A tyrosine on an arginine-rich helix was the landmark of this site on the target, a PucR C-terminal helix-turn-helix domain-containing protein from Actinomycetes. The binder was an antibody Fv, numbered here sequentially along each chain. Nothing was measured at the bench: the structures were computed, and each effect was judged from a model's assessment of the interface.

Target: MSGIARSLARGPELLATLERYYAHDMHRRNTAAALNIHPRTLDYRLQRVRQLTDVDPGSARGVRILSAVVARASSGAWTT

Starting design: VH: EVKLEESGGGLVQPGGSMKLSCAASGFTSGERLIDWVRQSPEKGLEWVAEIYYLEGYEAIHYAESVKGRFTVSRDDSKSSVYLQMNSLRAEDTGIYYCSGEDDAYWGQGTLVTVSA VL: QVVLTQSPGIMSASPGEKVTITCSASSSVSYMYWFQQKPGTSPKLWIYSTSDLASGVPARFRGSGSGTSYSLTISRMEAEDAATYYCQQASIGSQTFGGGTKLEIK

Predicted structure:
């Protein structure tokens, strides 16, 4: 978990990409539209995630691991 | 709409050098993904290099067949990407395209001929 | 590294026939891209991310597949579909293209 979060921090756009990807149920076209990027650029970013974390964001394992990382990062952006 | 235009091709002897340009217009963000691809009758379509960049980040990769001989660079003030080709070989002969974010338009291509 | 083998290399189809072009990968890939090229022009992105049609591509085209087996299908051949079609896998730093399939109209 913490190693994966550290790897994703090396590309700050990657965490936002994953958050949108899972929010849109891994629909690539809808995710790309929400991020205002071309679907080919989205595919590139998702490959970067896999290279940096050794976790495929489109796999069942990837959903479980990476959505938890995204959730933790989102709650850490707010301090109450 | 993205528009790409390649230039700089021509005839060159083996071992020579040449620099290709890819002039881009119509991009709507600071993020760019640009590929160089070449085409020849013998090998068909062959990926040569890629550059991905956005503010604060740049990644460049090369096909194994050109690594160490070709260099990609960019000039943001001219909205251009370049392919510097050194130590050219006969097998580098082909039409060179740049393709961008949309990939709907690859440009018209520029012919590179490496011949003695 | 990943070798893409297209089949057939050349084929002909009459108007209205169903056309299927295959692309086989030597190892598993995540997505397949397809390009259309007509003589004297540059390739055009036709299908991206395996199954999504590029802008302006007629609905008679379909992309499908996963792992090592991918296909491009035309439900009803039209004269303007005569072209060469290439598949591409776009792994970062190691992209490859298939050898192409030349589709001719009878």
């Amino acid at each position: 978990m913490s190693g994966i979060a550290r790897s994703l921090a090396r590309g700050p756009e990657l965490l936002a990409t994953l958050e949108r990807y899972y929010a849109h149920d891994m629909h690539r076209r809808n995710t790309a539209a929400a991020l205002n990027i071309h679907p080919r650029t989205l595919d590139y970013r998702l490959q970067r995630v896999r290279q940096l974390t050794d976790v495929d964001p489109g796999s069942a394992r990837g959903v479980r691991i990476l959505s938890a990382v995204v959730a933790r990062a989102s709650s850490g952006a707010w301090t109450t | 709409e993205v528009k790409l235009e390649e230039s700089g091709g021509g005839l060159v002897q083996p071992g020579g050098s040449m620099k290709l340009s890819c002039a881009a217009s119509g991009f709507t963000s600071g993020e760019r993904l640009i590929d160089w691809v070449r085409q020849s009758p013998e090998k068909g379509l062959e990926w040569v290099a890629e550059i991905y960049y956005l503010e604060g980040y740049e990644a460049i990769h090369y096909a194994e067949s050109v690594k160490g001989r070709f260099t990609v660079s960019r000039d943001d003030s001219k909205s251009s990407v370049y392919l510097q080709m050194n130590s050219l070989r006969a097998e580098d002969t082909g039409i060179y395209y740049c393709s961008g974010e949309d990939d709907a338009y690859w440009g018209q291509g520029t012919l590179v001929t490496v011949s003695a | 590294q990943v070798v893409l083998t297209q089949s057939p290399g050349i084929m002909s189809a009459s108007p209205g026939e169903k056309v299927t072009i295959t692309c086989s990968a030597s190892s598993s890939v995540s997505y397949m891209y397809w390009f259309q090229q007509k003589p004297g022009t540059s390739p055009k992105l036709w299908i991206y991310s395996t199954s999504d049609l590029a802008s302006g591509v007629p609905a008679r085209f379909r992309g499908s597949g996963s792992g090592t087996s991918y296909s491009l299908t035309i439900s009803r051949m039209e004269a303007e579909d005569a072209a060469t079609y290439y598949c591409q896998q776009a792994s970062i730093g190691s992209q490859t293209f298939g050898g192409g399939t030349k589709l001719e109209i009878k």

That tyrosine, Y44, lay against heavy-chain L33 and Y52 and light-chain I92, and hydrogen-bonded to heavy-chain E50. Nearby, the target's R40 and R45 formed salt bridges with heavy-chain D35 and E31, respectively. Below, binder residues carry a chain name, and those without one belong to the target.

The first trial made light-chain I92L in CDR-L3, where the isoleucine rested against Y44, Q47, R48 and Q51 and made a backbone hydrogen bond to Q47. The change was expected to reduce affinity. Leucine touched D43, Y44 and Q47 but gave up R48, Q51 and that bond, and heavy-chain E101 lost its backbone bond to H38. Since the two residues are equally large and oily, shape probably made the difference.

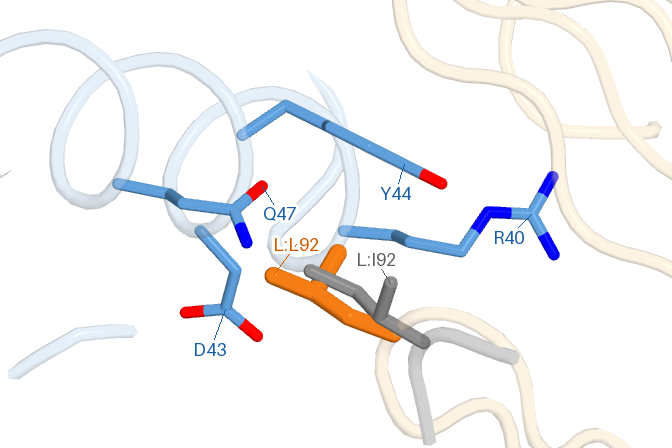
Light-chain I92L beside R40, D43, Y44 and Q47, with the old binder overlaid on the new pose, the old side chain gray, the new one orange and target residues blue. Here and below, any dashes link polar atoms that lie close in one sampled model; a bond that most other predictions lack is treated as absent in the text.

Heavy-chain D102N, in CDR-H3, took the charge off an aspartate lying against H38. The predicted effect was neutral, and the change was not kept. Asparagine packed and hydrogen-bonded with R40, while heavy-chain A104 and Y105 met H38. However, heavy-chain D35 lost its salt bridge to R40 and heavy-chain E101 its bond to H38, so gains and losses may have cancelled.

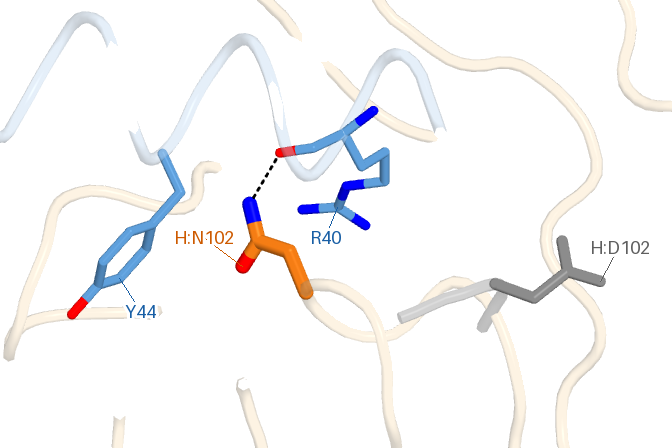
Heavy-chain D102N near R40 and Y44, with the old binder overlaid on the new pose.

Next came heavy-chain L33F, enlarging the CDR-H1 leucine that sat against Y44. By the model, this variant was less likely to bind. The ring reached both R40 and Y44, and other contacts appeared, although light-chain Y31 came away from R28. The contacts gave no clear explanation for the setback.

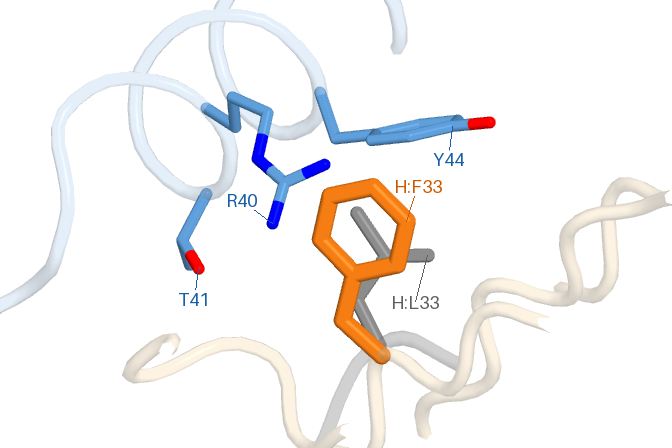
Heavy-chain L33F with R40, T41 and Y44.

Light-chain Y31H altered a CDR-L1 tyrosine that leaned on R28 and D43. Predicted affinity was about the same, and the tyrosine stayed. Histidine let go of D43 but remained against R28 and hydrogen-bonded to it, suggesting that a smaller polar ring could do comparable work.

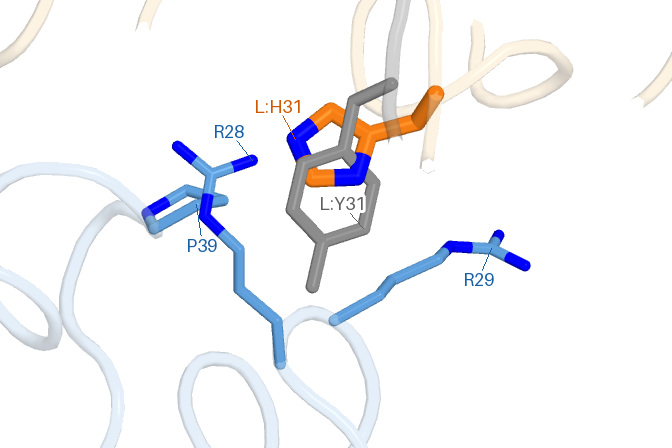
Light-chain Y31H near R28, R29 and P39, with the old binder overlaid on the new pose.

In the fifth trial, light-chain S91D put an acid in place of a CDR-L3 serine that only grazed Q47. The model found binding about as likely as before, leaving the working design unchanged. Aspartate merely brushed R40, though light-chain Q95 gained a hydrogen bond to that arginine. An added charge probably offers little without a close partner.

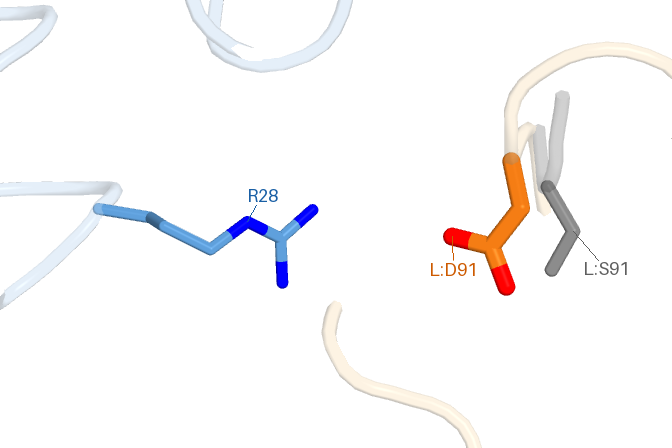
Light-chain S91D and R28, with the old binder overlaid on the new pose.

Light-chain I92N then exchanged the isoleucine lying along Y44, Q47, R48 and Q51 for a small amide. The predicted effect was strongly negative. The model could not place the antibody reliably, so there were no contacts to interpret. Plausibly, asparagine could not supply the nonpolar surface that had covered the tyrosine and its neighbors.

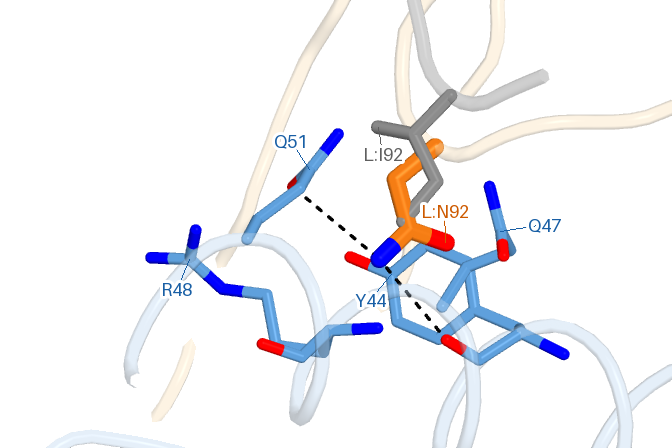
Light-chain I92N with Y44, Q47, R48 and Q51.

The seventh trial combined heavy-chain Y52F, E101D and D102E. The CDR-H2 tyrosine had rested on Y44, and both CDR-H3 acids had touched H38, the glutamate also through a backbone hydrogen bond. Together, the changes were expected to reduce affinity. Heavy-chain F52 kept Y44, and heavy-chain E102 gained a salt bridge to R40 and bonds to the backbone of R40 and T41, but heavy-chain D101 scarcely reached H38. That loosened hold may have mattered, though no single change could be blamed.

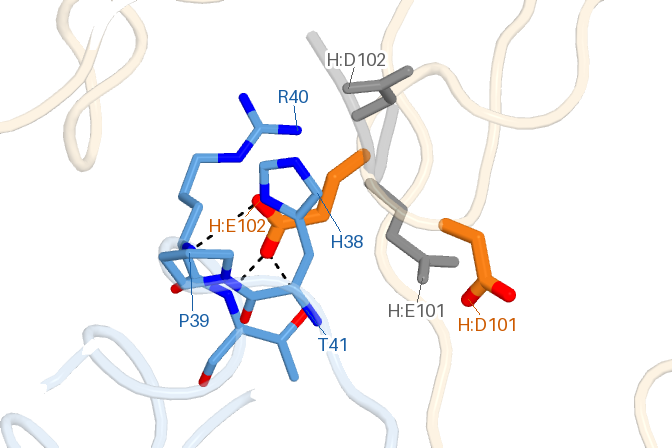
Heavy-chain D102E and E101D with H38, P39, R40 and T41.

Light-chain I92H brought an imidazole to the position that contacted Y44, Q47, R48 and Q51. This design was far less likely to bind, by the model. No trustworthy pose emerged. As with asparagine, a polar side chain seemed a poor substitute on this part of the helix.

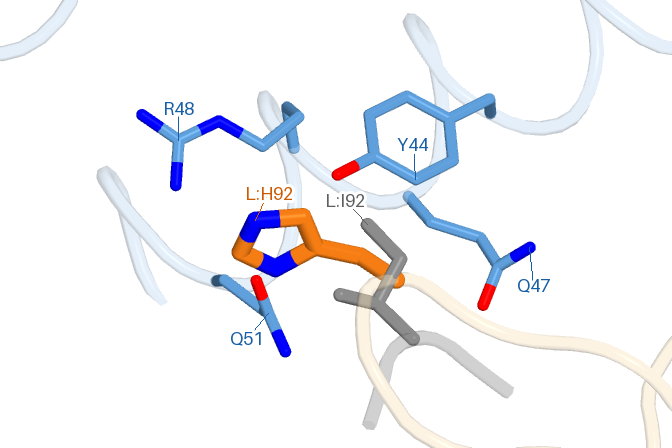
Light-chain I92H overlaid on the earlier design's pose, with Y44, Q47, R48 and Q51.

Heavy-chain Y52F was then joined by light-chain S30K and I92P. The old residues had touched, in turn, Y44, the very edge of R50, and the stretch from Y44 to Q51. A large reduction in affinity was expected, and the model settled on no dependable arrangement. Proline could have distorted CDR-L3, and lysine added positive charge near an arginine-rich surface, but their effects could not be separated.

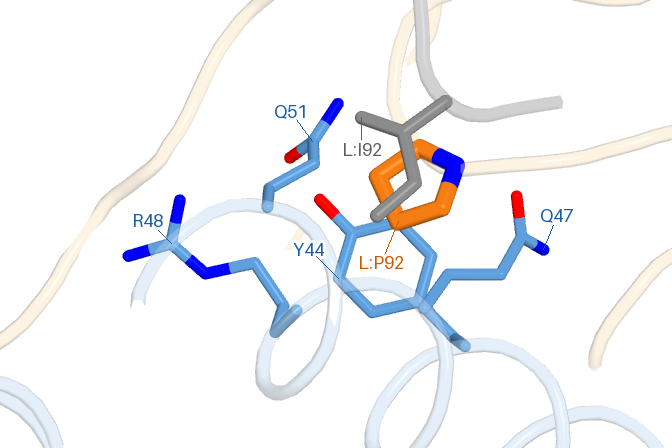
Light-chain I92P overlaid on the earlier design's pose, with Y44, Q47, R48 and Q51.

Light-chain S49T added a methyl group to a CDR-L2 serine that hydrogen-bonded to D43. The change was expected to enhance affinity and entered the working design. Threonine gave up that bond and nestled against R29 and P39, while light-chain S51 bonded to R29 and heavy-chain Y57 reached Q51. The methyl probably suited the nonpolar proline ring and the arginine's aliphatic stem.

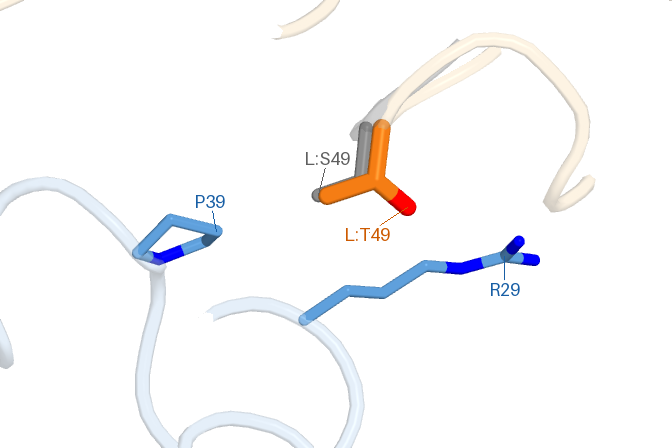
Light-chain S49T with R29 and P39, the old binder overlaid on the new pose.

The eleventh trial made heavy-chain Y52I and A59Y together with light-chain D52S. Both heavy-chain residues had packed against Y44, and the aspartate had formed a salt bridge with R29. The predicted effect was severely negative, with no credible pose to inspect. Reshaping the surroundings of Y44 or removing the charge pair could each have contributed.

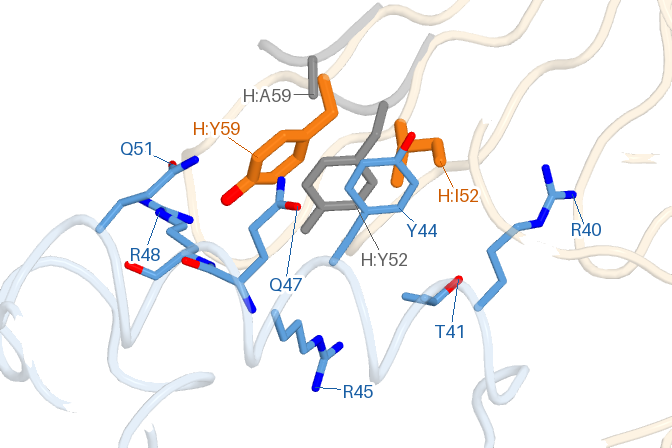
Heavy-chain A59Y and Y52I overlaid on the earlier design's pose, with R40, T41, Y44, R45, Q47, R48 and Q51.

Light-chain I92F followed, replacing an isoleucine that in the working design now lay on D43 and Y44. The model made this variant less likely to bind. Phenylalanine kept both partners and added Q47, but light-chain Y31 and S51 lost their hydrogen bonds to R29. In this setting, accommodating the ring may have cost contacts elsewhere.

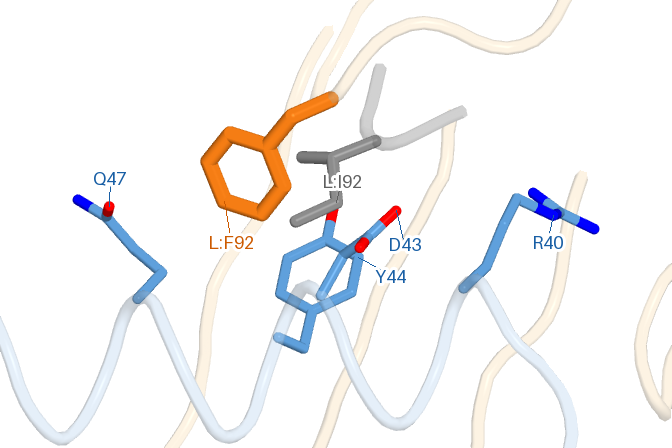
Light-chain I92F with R40, D43, Y44 and Q47.

Heavy-chain L54Y changed a CDR-H2 leucine that by then made only glancing contact with E13 and R48. The predicted effect was positive, and the tyrosine was carried forward. It lay against G11 and P12 in a target loop, and heavy-chain E31 also met P12. Glycine leaves backbone accessible and proline sits well against aromatic rings, so the tyrosine probably extended the interface onto a well-matched surface.

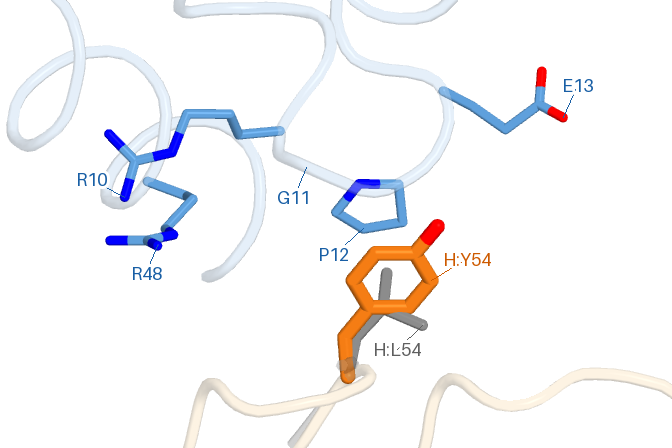
Heavy-chain L54Y with R10, G11, P12, E13 and R48.

Light-chain I92W put the largest side chain where isoleucine touched D43 and Y44. Affinity was expected to fall sharply. Tryptophan contacted D43, Y44 and Q47, just as phenylalanine had, so the list of partners did not explain the size of the drop. The indole may have been too bulky to sit comfortably.

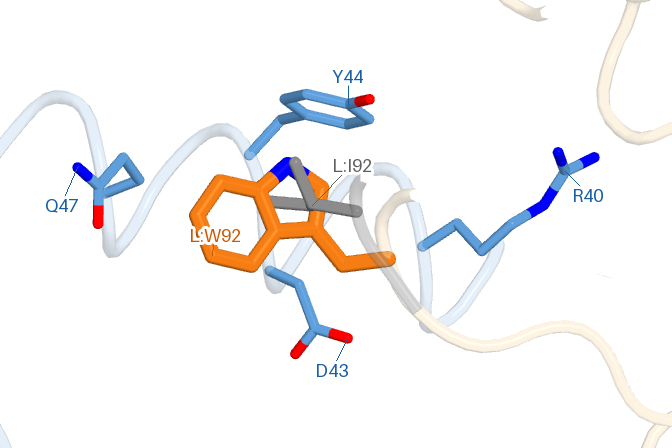
Light-chain I92W with R40, D43, Y44 and Q47.

The fifteenth trial revisited light-chain I92F, now with heavy-chain Y54 present and the isoleucine still on D43 and Y44. The predicted effect was negative. The ring again added Q47, and light-chain Y33 and heavy-chain D102 gained bonds to H38. However, heavy-chain E101 lost its bond to H38 and heavy-chain D102 its salt bridge to R40, a rearrangement that apparently did not pay in this background.

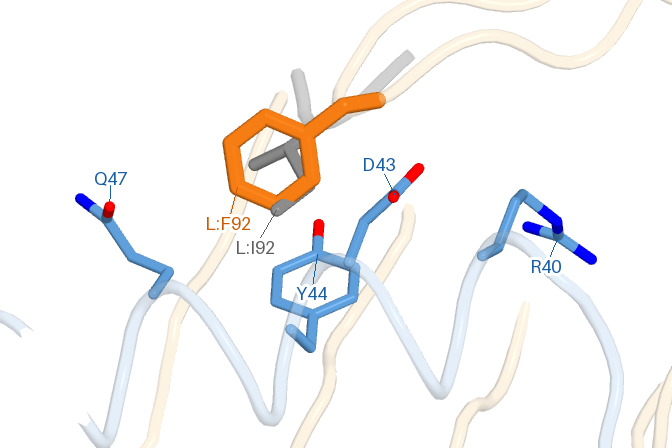
Light-chain I92F, in the design carrying heavy-chain Y54, with R40, D43, Y44 and Q47.

Heavy-chain A59L enlarged a CDR-H2 alanine that sat against Y44. By the model, binding became much less likely. Leucine still touched Y44, but heavy-chain Y57 lost its hydrogen bond to Q51. There was probably little spare room here, which would also fit the earlier combination that placed tyrosine at this position.

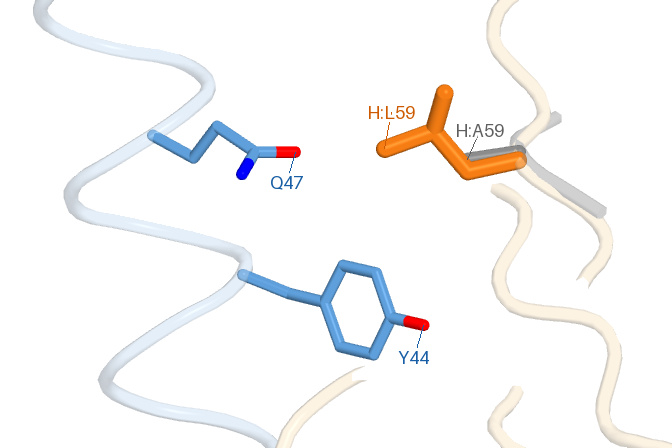
Heavy-chain A59L with Y44 and Q47.

Light-chain Y33E, S51E and I92F were then made together. The CDR-L1 tyrosine had only skimmed P39, the CDR-L2 serine had bonded to R29, and the isoleucine had rested on D43 and Y44. The combination was expected to enhance affinity, and all three changes joined the working design.

Light-chain E33 hydrogen-bonded to H38, light-chain F92 covered D43, Y44 and Q47, and light-chain E51 found no lasting partner. Light-chain Y31 and A90 gained packing on H38 and R40, respectively. Meanwhile, heavy-chain E101 lost its bond to H38, and the salt bridges from heavy-chain D102 to R40 and light-chain D52 to R29 disappeared. A new hold on H38 and better charge matching may have compensated, but neither glutamate was tested alone.

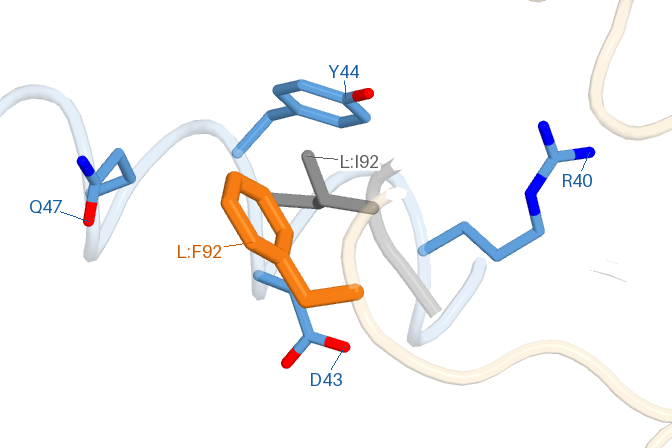
Light-chain I92F, from the three-change variant, with R40, D43, Y44 and Q47.

Light-chain F92I restored isoleucine where the ring touched D43, Y44 and Q47, leaving both glutamates in place. The reversal was expected to reduce affinity, so phenylalanine stayed. Isoleucine reached the same residues, and the contacts offered no explanation. Still, this isolated a contribution from phenylalanine: unfavorable on its own, it was preferred once the glutamates were present, perhaps because they altered how the light chain sat.

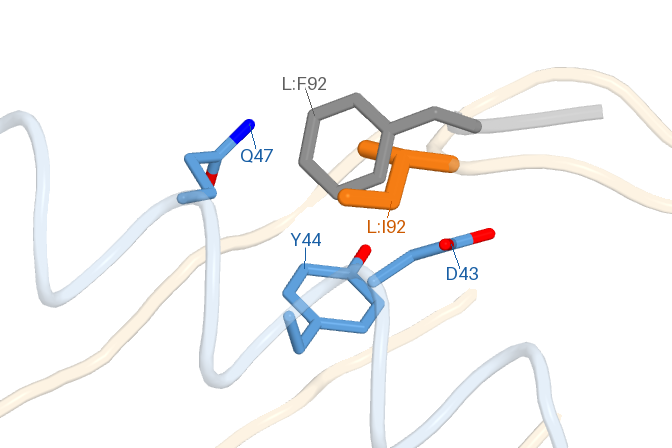
Light-chain F92I with D43, Y44 and Q47.

The best design overall was that of the seventeenth trial, carrying heavy-chain L54Y and light-chain Y33E, S49T, S51E and I92F. Its modelled interface was confident, and it was predicted to be far more likely to bind than the starting design.

Final design: VH: EVKLEESGGGLVQPGGSMKLSCAASGFTSGERLIDWVRQSPEKGLEWVAEIYYYEGYEAIHYAESVKGRFTVSRDDSKSSVYLQMNSLRAEDTGIYYCSGEDDAYWGQGTLVTVSA VL: QVVLTQSPGIMSASPGEKVTITCSASSSVSYMEWFQQKPGTSPKLWIYTTEDLASGVPARFRGSGSGTSYSLTISRMEAEDAATYYCQQASFGSQTFGGGTKLEIK

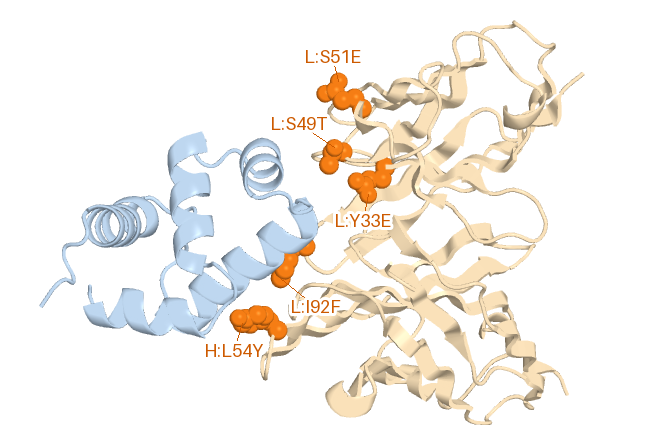
The whole final complex, with the target pale blue, the binder pale orange and side chains that differ from the start as orange spheres.

The predictions favored a close-fitting enclosure around Y44, with leucine at heavy-chain 33, an aromatic ring at heavy-chain 52, a small alanine at heavy-chain 59, and hydrogen bonds from heavy-chain E50 and H61. Light-chain 92 called for a hydrophobic residue of the right shape: isoleucine originally, and phenylalanine alongside light-chain E33 and E51. Around this center, the favored design met R40 with heavy-chain D35, E50 and D103, R45 with heavy-chain E31, and H38 with light-chain E33, while heavy-chain Y57 lay along R48 and Q51. The target's prolines offered the clearest single-change gains, with threonine at light-chain 49 against P39 and tyrosine at heavy-chain 54 over G11 and P12.

The predictions argued against extra bulk at heavy-chain 33 and 59, and against polar residues, leucine or tryptophan at light-chain 92. Extra acid with no close partner did nothing for predicted binding at light-chain 91, and the preference at light-chain 92 shifted with other changes, so a side chain was best judged in the design that would carry it.